# A nanobody against a dehydratase, change by change

Our starting design is a 123-residue nanobody that sits against a surface made mostly of beta strands on its target, a beta-hydroxyacyl-ACP dehydratase from Actinomycetes.

Here is the target: MTTTTTTTTSYDTPALLNLLPHRPPILMIDRLEVAEDGSSATGYKSIGIDEPCFQETEATGSKAYPHALIVESLGQAAAALWLHREAGSPEAAGTLYFAKAEGVTFLRDVFPGDELVHEIRFDRSIRGTAFMSGRTLLNGEQVTVVESIIAAAR

And here is the starting nanobody: QVQLQESGGGLVQAGGSLRLSCTASGRSLSLYVMGWFRQAPGKEREFVATVTGRLGNTDYADSVKGRFTISRDNAKNTVYLQMNSLKPEDTAVYYCAAASFGPIRSASDVDYWGQGTQVTVSS

Predicted structure:
């Protein structure tokens, strides 16, 4: 696609630091693109060999990026979408209290040097609780699917 | 490449029942969100029902709640729509729908469509 008729909102790393409370090395997304209507977002995470999860002995060779961290990274993209949607709300000053992922399926391992692409779709919000869906792609192929992401602020 | 084939449509008297089936080929859809839409003449396609892949959570349009039940059999790569207490207003072409991840709430969420099967409910 060389033509766009929409204005996405882009969050580079400095913008994410202003949006999310997470900080390196706990911040696990590098940038985020949010659709104009806030209905979806794309988050990006490059997996570095220098990350804390790779501080174990080198005797084990190359290690896959832990599944739990894929879900955490995807969850941060979801949290960012939720906070983007709540910008300007009186409740926007809150911190995320709760995030839950259900229906998680891991399809293949990912490794240092890979760039993960998290796709998040907003479903609905009920009494301050947001429901979303997500998946993670590597080179255009699904590596993780999360059927339900549940987030609340405050 | 995914192909969806519906079956089970036909003519039925009001108050009757039909079961629609949709079988996928090309790949397993066990992780896909599946659904049914319908389109009456002169109207837009409207959402009828959806079922998620792994969790099996279902949702329905208000107009069909309590009368229609969506289900899936992942071993057969098939999704069903059991339609009970049919009304003339249910007359439409019914389309199977699939999305690689959810939710399915509108036609724009759908990645793959079936060709449709006609359901006609006579008074």

Numbering runs sequentially along each chain, with no antibody scheme. In the binder's CDR1, L31 rests on target T105 and L107. In CDR2, T52, G53, R54 and L55 gather around target E147. In CDR3, F101 lies across the target between R121 and R135, while P103 and R105 meet target D123.

Every structure and effect we discuss is a computed prediction, untested at the bench.

## Round 1: R54→F

We evaluate R54→F for its effect on binding, and the prediction is strongly unfavorable. The arginine hydrogen-bonds to target T105 and the backbone of V104, and lies against G103 and E147. Phenylalanine keeps only the G103 contact and the backbone bond to E147, and neighboring binder G53 loses its own bond to E147. A ring without polar groups probably cannot stand in here. The starting design remains the current lead.

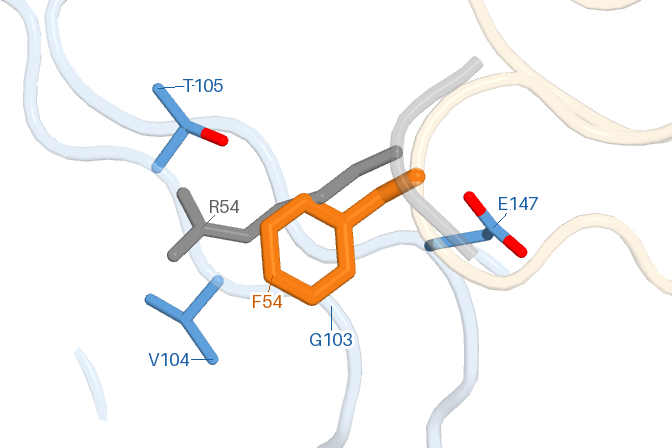
R54→F, with the old side chain in gray, the new one in orange, and target G103, V104, T105 and E147 in blue. Here and below, any dashes link polar atoms that lie close in one sampled model; the description keeps to bonds found in a majority of the models.

## Round 2: L55→K

The L55→K change is predicted to hurt binding badly. Leucine nestles against target E102, G103 and E147, and its backbone bonds to E147. Lysine might seem a natural partner for those glutamates, but the model cannot place this variant reliably, so we have no new contacts to interpret.

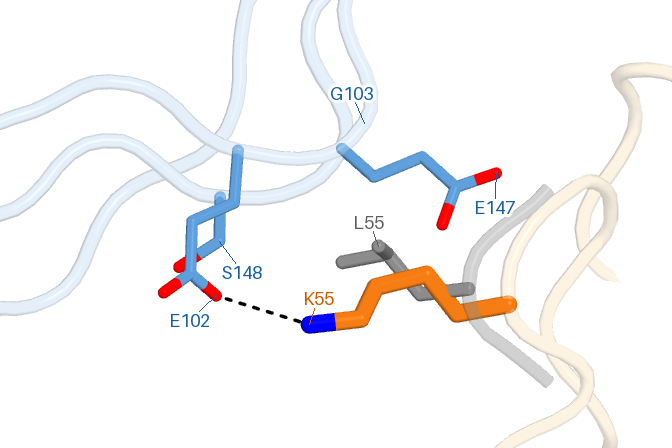
L55→K near target E102, G103 and E147.

## Round 3: L55→R

The change is L55→R, and the predicted hold on the target is looser. Arginine forms a salt bridge with target E102 and keeps the G103 contact and backbone bond, but gives up leucine's packing against the glutamates. Taken with lysine, this suggests that a nonpolar fit is worth more here than a complementary charge.

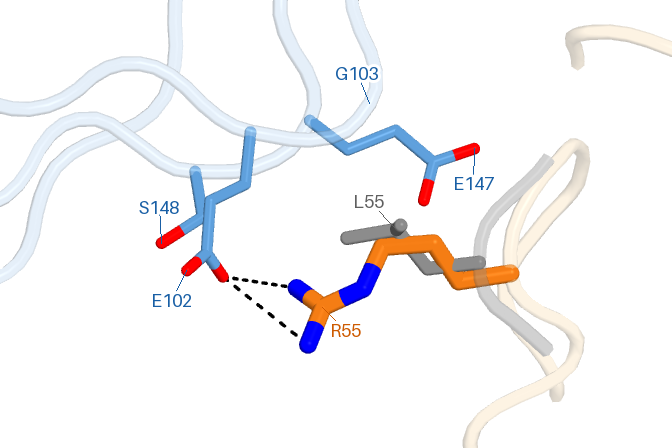
L55→R beside target E102, G103 and E147.

## Round 4: G53→F

Now we look at G53→F, and the predicted call is reduced binding. The ring reaches target V145 and E147, but glycine's backbone hydrogen bond to E147 disappears. The added bulk may disturb how CDR2 settles on the strand.

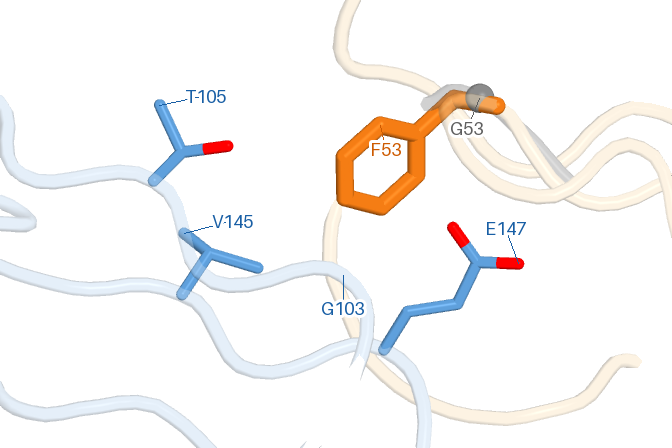
G53→F with target G103, T105, V145 and E147.

## Round 5: F101→Q

We assess F101→Q, and the computed verdict is strongly unfavorable. Phenylalanine covers target E119, R121, S133, G134 and R135, with a backbone bond to R121. Glutamine yields no trustworthy placement. Charged side chains have greasy stems, so this patch may prefer a hydrophobic partner despite its polar look.

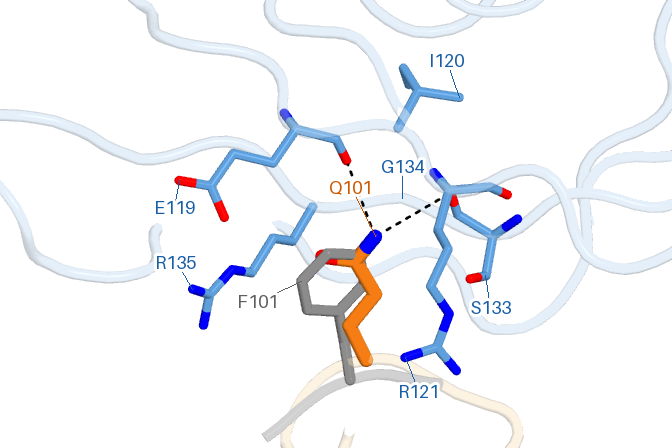
F101→Q among target E119, R121, S133, G134 and R135.

## Round 6: G53→A/R105→V

Together, G53→A/R105→V are expected to hurt binding severely. Alanine preserves the backbone bond to target E147. Valine makes no lasting contact, giving up arginine's salt bridge to target D123 along with its uneasy closeness to target R124. The lost bridge is a plausible cause, but we cannot separate the two changes.

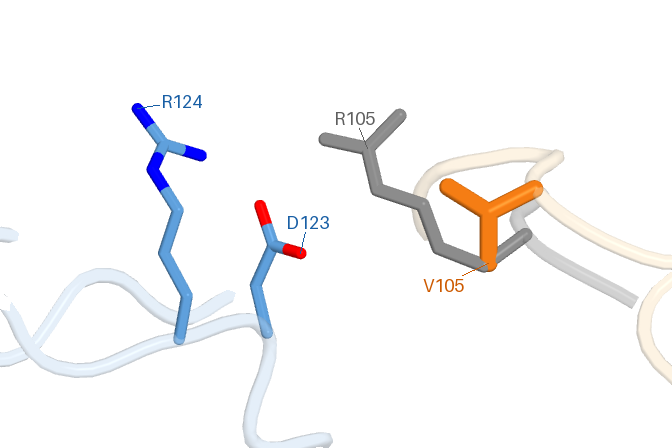
R105→V next to target D123 and R124.

## Round 7: P103→R

With P103→R, the modelled hold on the target is tighter. Arginine leans on target D123, as proline does. Over in CDR2, T52 gains packing against target E147 while G53 loses its bond there. A positive charge near an aspartate may help, though these contacts do not clearly explain the gain. We carry P103→R forward in the current lead.

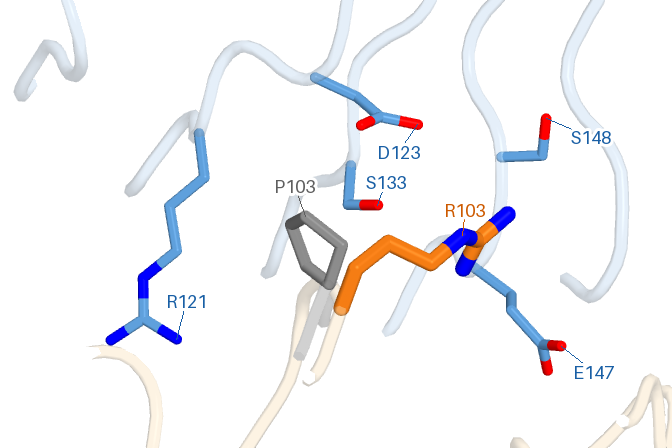
P103→R with target R121, D123, S133 and E147.

## Round 8: F101→L

Turning to F101→L, the prediction is reduced binding. Leucine touches the same target residues as the ring. Binder G102 gains a backbone bond to target S133, binder S100 loses its bond to target R135, and binder R103 replaces R105 near target R124. Leucine may simply fit the patch less well.

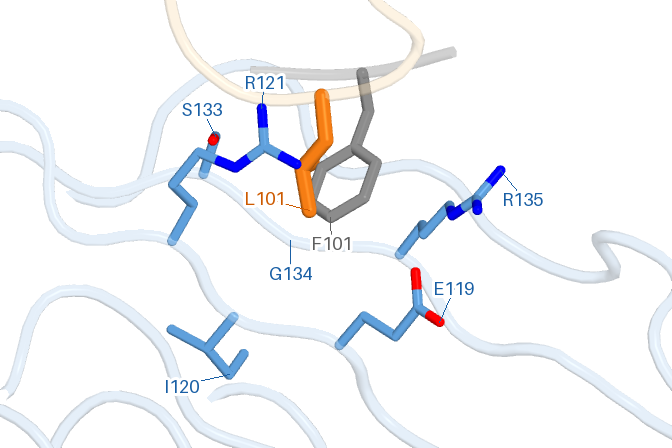
F101→L against target E119, R121, S133, G134 and R135.

## Round 9: F101→I

We evaluate F101→I, and the predicted effect on binding is about neutral. Isoleucine covers the same patch, with the same trade of bonds at binder G102 and S100, while binder T52 lets go of target E147. An aromatic ring therefore seems dispensable, though the contacts don't tell us why isoleucine fares better than leucine. The current lead keeps F101.

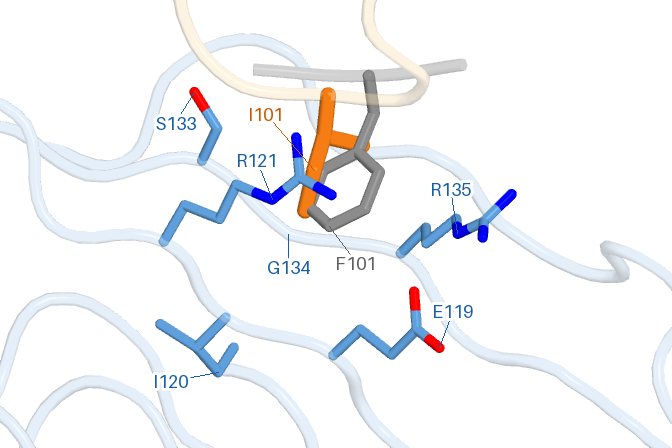
F101→I with target E119, R121, S133, G134 and R135.

## Round 10: F101→H

The F101→H change hurts predicted binding greatly. Histidine keeps most of the packing and hydrogen-bonds to target S133. Binder G53 and G102 gain backbone bonds, while S100 loses target R135 and L55 loses target E102. The new bonds apparently do not repay the cost of burying a polar ring.

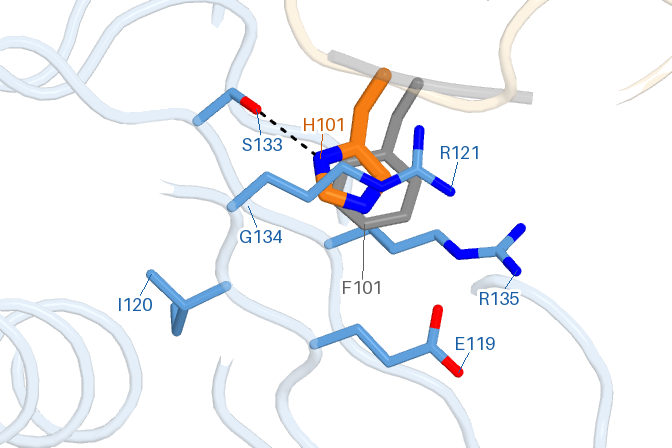
F101→H among target E119, R121, S133, G134 and R135.

## Round 11: F101→T

The change is F101→T, and the expected hold is far looser. Where phenylalanine spans the patch, the threonine variant has no dependable arrangement to inspect. Glutamine, histidine and threonine all fare much worse than the current lead, which points to a need for hydrophobic bulk.

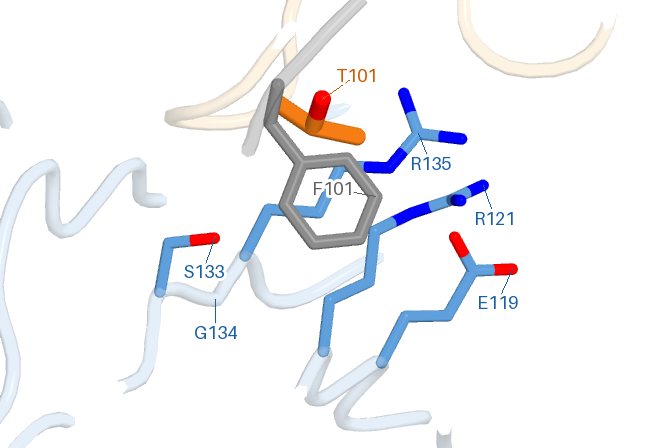
F101→T near target E119, R121, S133, G134 and R135.

## Round 12: T52→W

Next we look at T52→W, which is predicted to reduce binding. Threonine touches and hydrogen-bonds to target E147, whereas tryptophan finds no stable partner. Binder L55 also loses its contacts with target E102 and G103 and its backbone bond to E147, so the large ring probably displaces the loop.

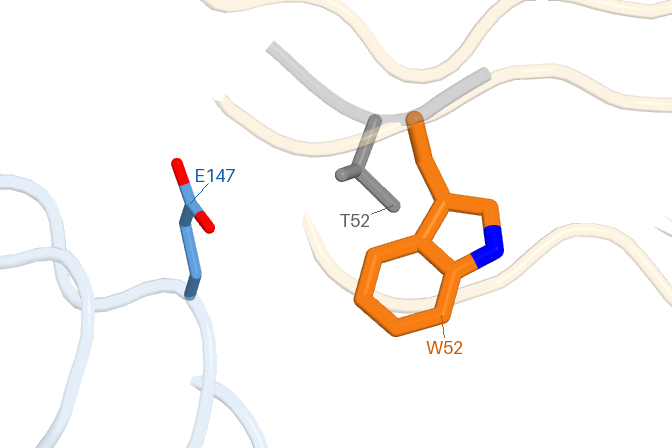
T52→W beside target E147.

## Round 13: L31→M

We assess L31→M for binding, and the computed call is unfavorable. Methionine stays on target T105 but exchanges L107 for V145. Its longer, more flexible chain may cost more to hold in place.

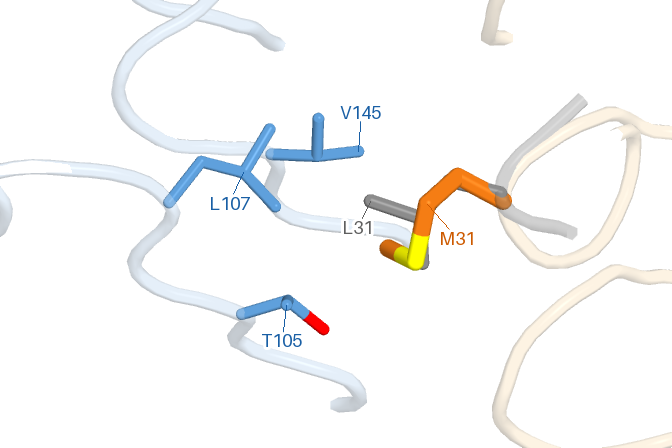
L31→M with target T105, L107 and V145.

## Round 14: L31→T

The L31→T change is predicted to help binding. Threonine also stays on target T105 and exchanges L107 for V145, so that switch alone cannot explain the gain. Nor do the shifts elsewhere: binder T52 loses target E147, R54 loses target G103, and R103 approaches the like charge of target R124. Perhaps a compact side chain sits more easily here. T31 joins R103 in the current lead.

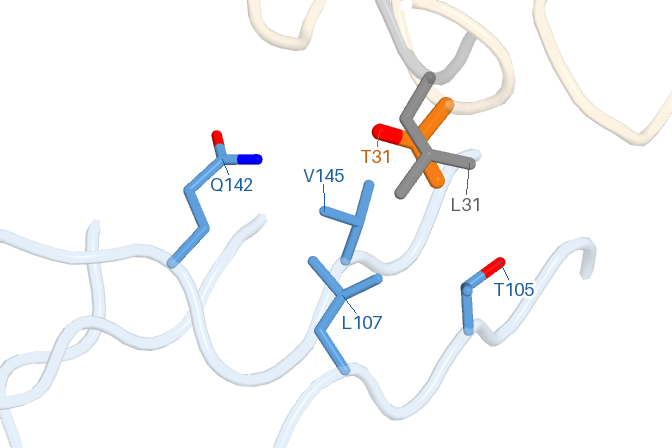
L31→T with target T105, L107, Q142 and V145.

## Round 15: R54→K/R103→W

With R54→K/R103→W, the predicted hold is tighter. In the current lead's model, R54 retains only its backbone bond to target E147. Lysine keeps that, touches target G103 and hydrogen-bonds to the backbone of V104.

R103, in that same model, has a salt bridge to target D123 but sits near target R124. Tryptophan gives up both the attraction and the repulsion, and spreads over target R121, F122 and D123. Binder T52 and G53 regain bonds to target E147, and binder D109 forms a salt bridge with target R121 as F101 loses its backbone bond there. Neither change can claim the credit alone, and we keep both.

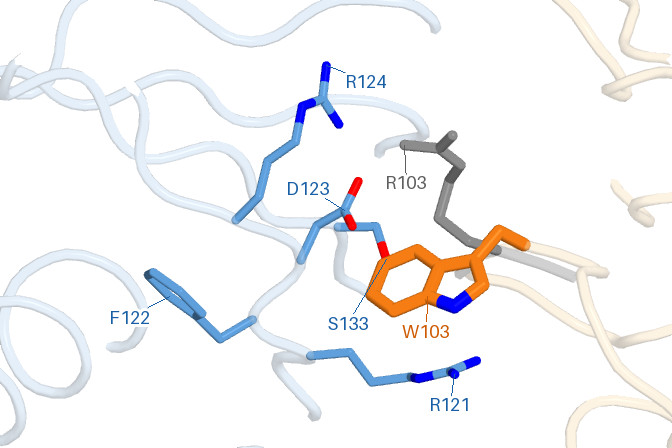
R103→W against target R121, F122, D123 and R124.

## What this target wants

The best design overall carries L31→T/R54→K/P103→W. It is predicted to bind far better than the start, with a confidently modelled interface.

Here is its sequence: QVQLQESGGGLVQAGGSLRLSCTASGRSLSTYVMGWFRQAPGKEREFVATVTGKLGNTDYADSVKGRFTISRDNAKNTVYLQMNSLKPEDTAVYYCAAASFGWIRSASDVDYWGQGTQVTVSS

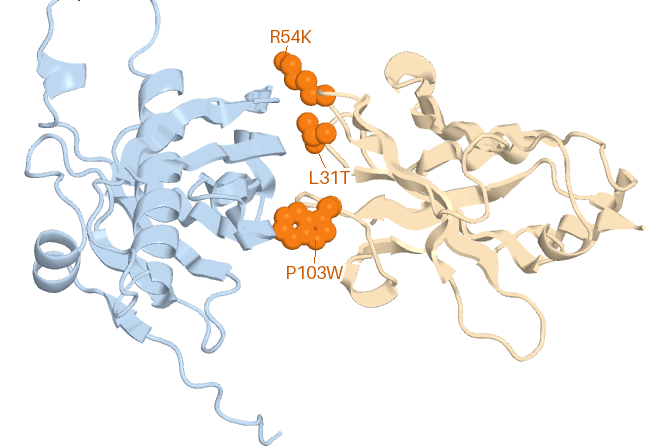
The whole final complex, with the target pale blue, the binder pale orange, and the side chains changed from the start as orange spheres.

In CDR1, the predictions favor compact threonine at 31, against target T105 and V145, over leucine or methionine. Nearby, binder R27 pairs with target E141.

In CDR2, they favor a loop that hydrogen-bonds closely to target E147, with small residues at 52 and 53, a long, positively charged hydrogen-bond donor at 54, and leucine at 55.

In CDR3, they favor a well-fitting hydrophobic residue at 101, either phenylalanine or isoleucine. At 103, arginine improves on proline, and tryptophan does well in company with K54. Salt bridges from binder R105 to target D123 and from binder D109 to target R121 accompany this packing.

The predictions steer us away from bulky aromatics at binder positions 52 to 54, positive charge at 55, polar residues at 101, and the G53→A/R105→V pair. Although this surface is rich in charge, at 55 and 101 they favor a snug nonpolar fit over an extra salt bridge or hydrogen bond.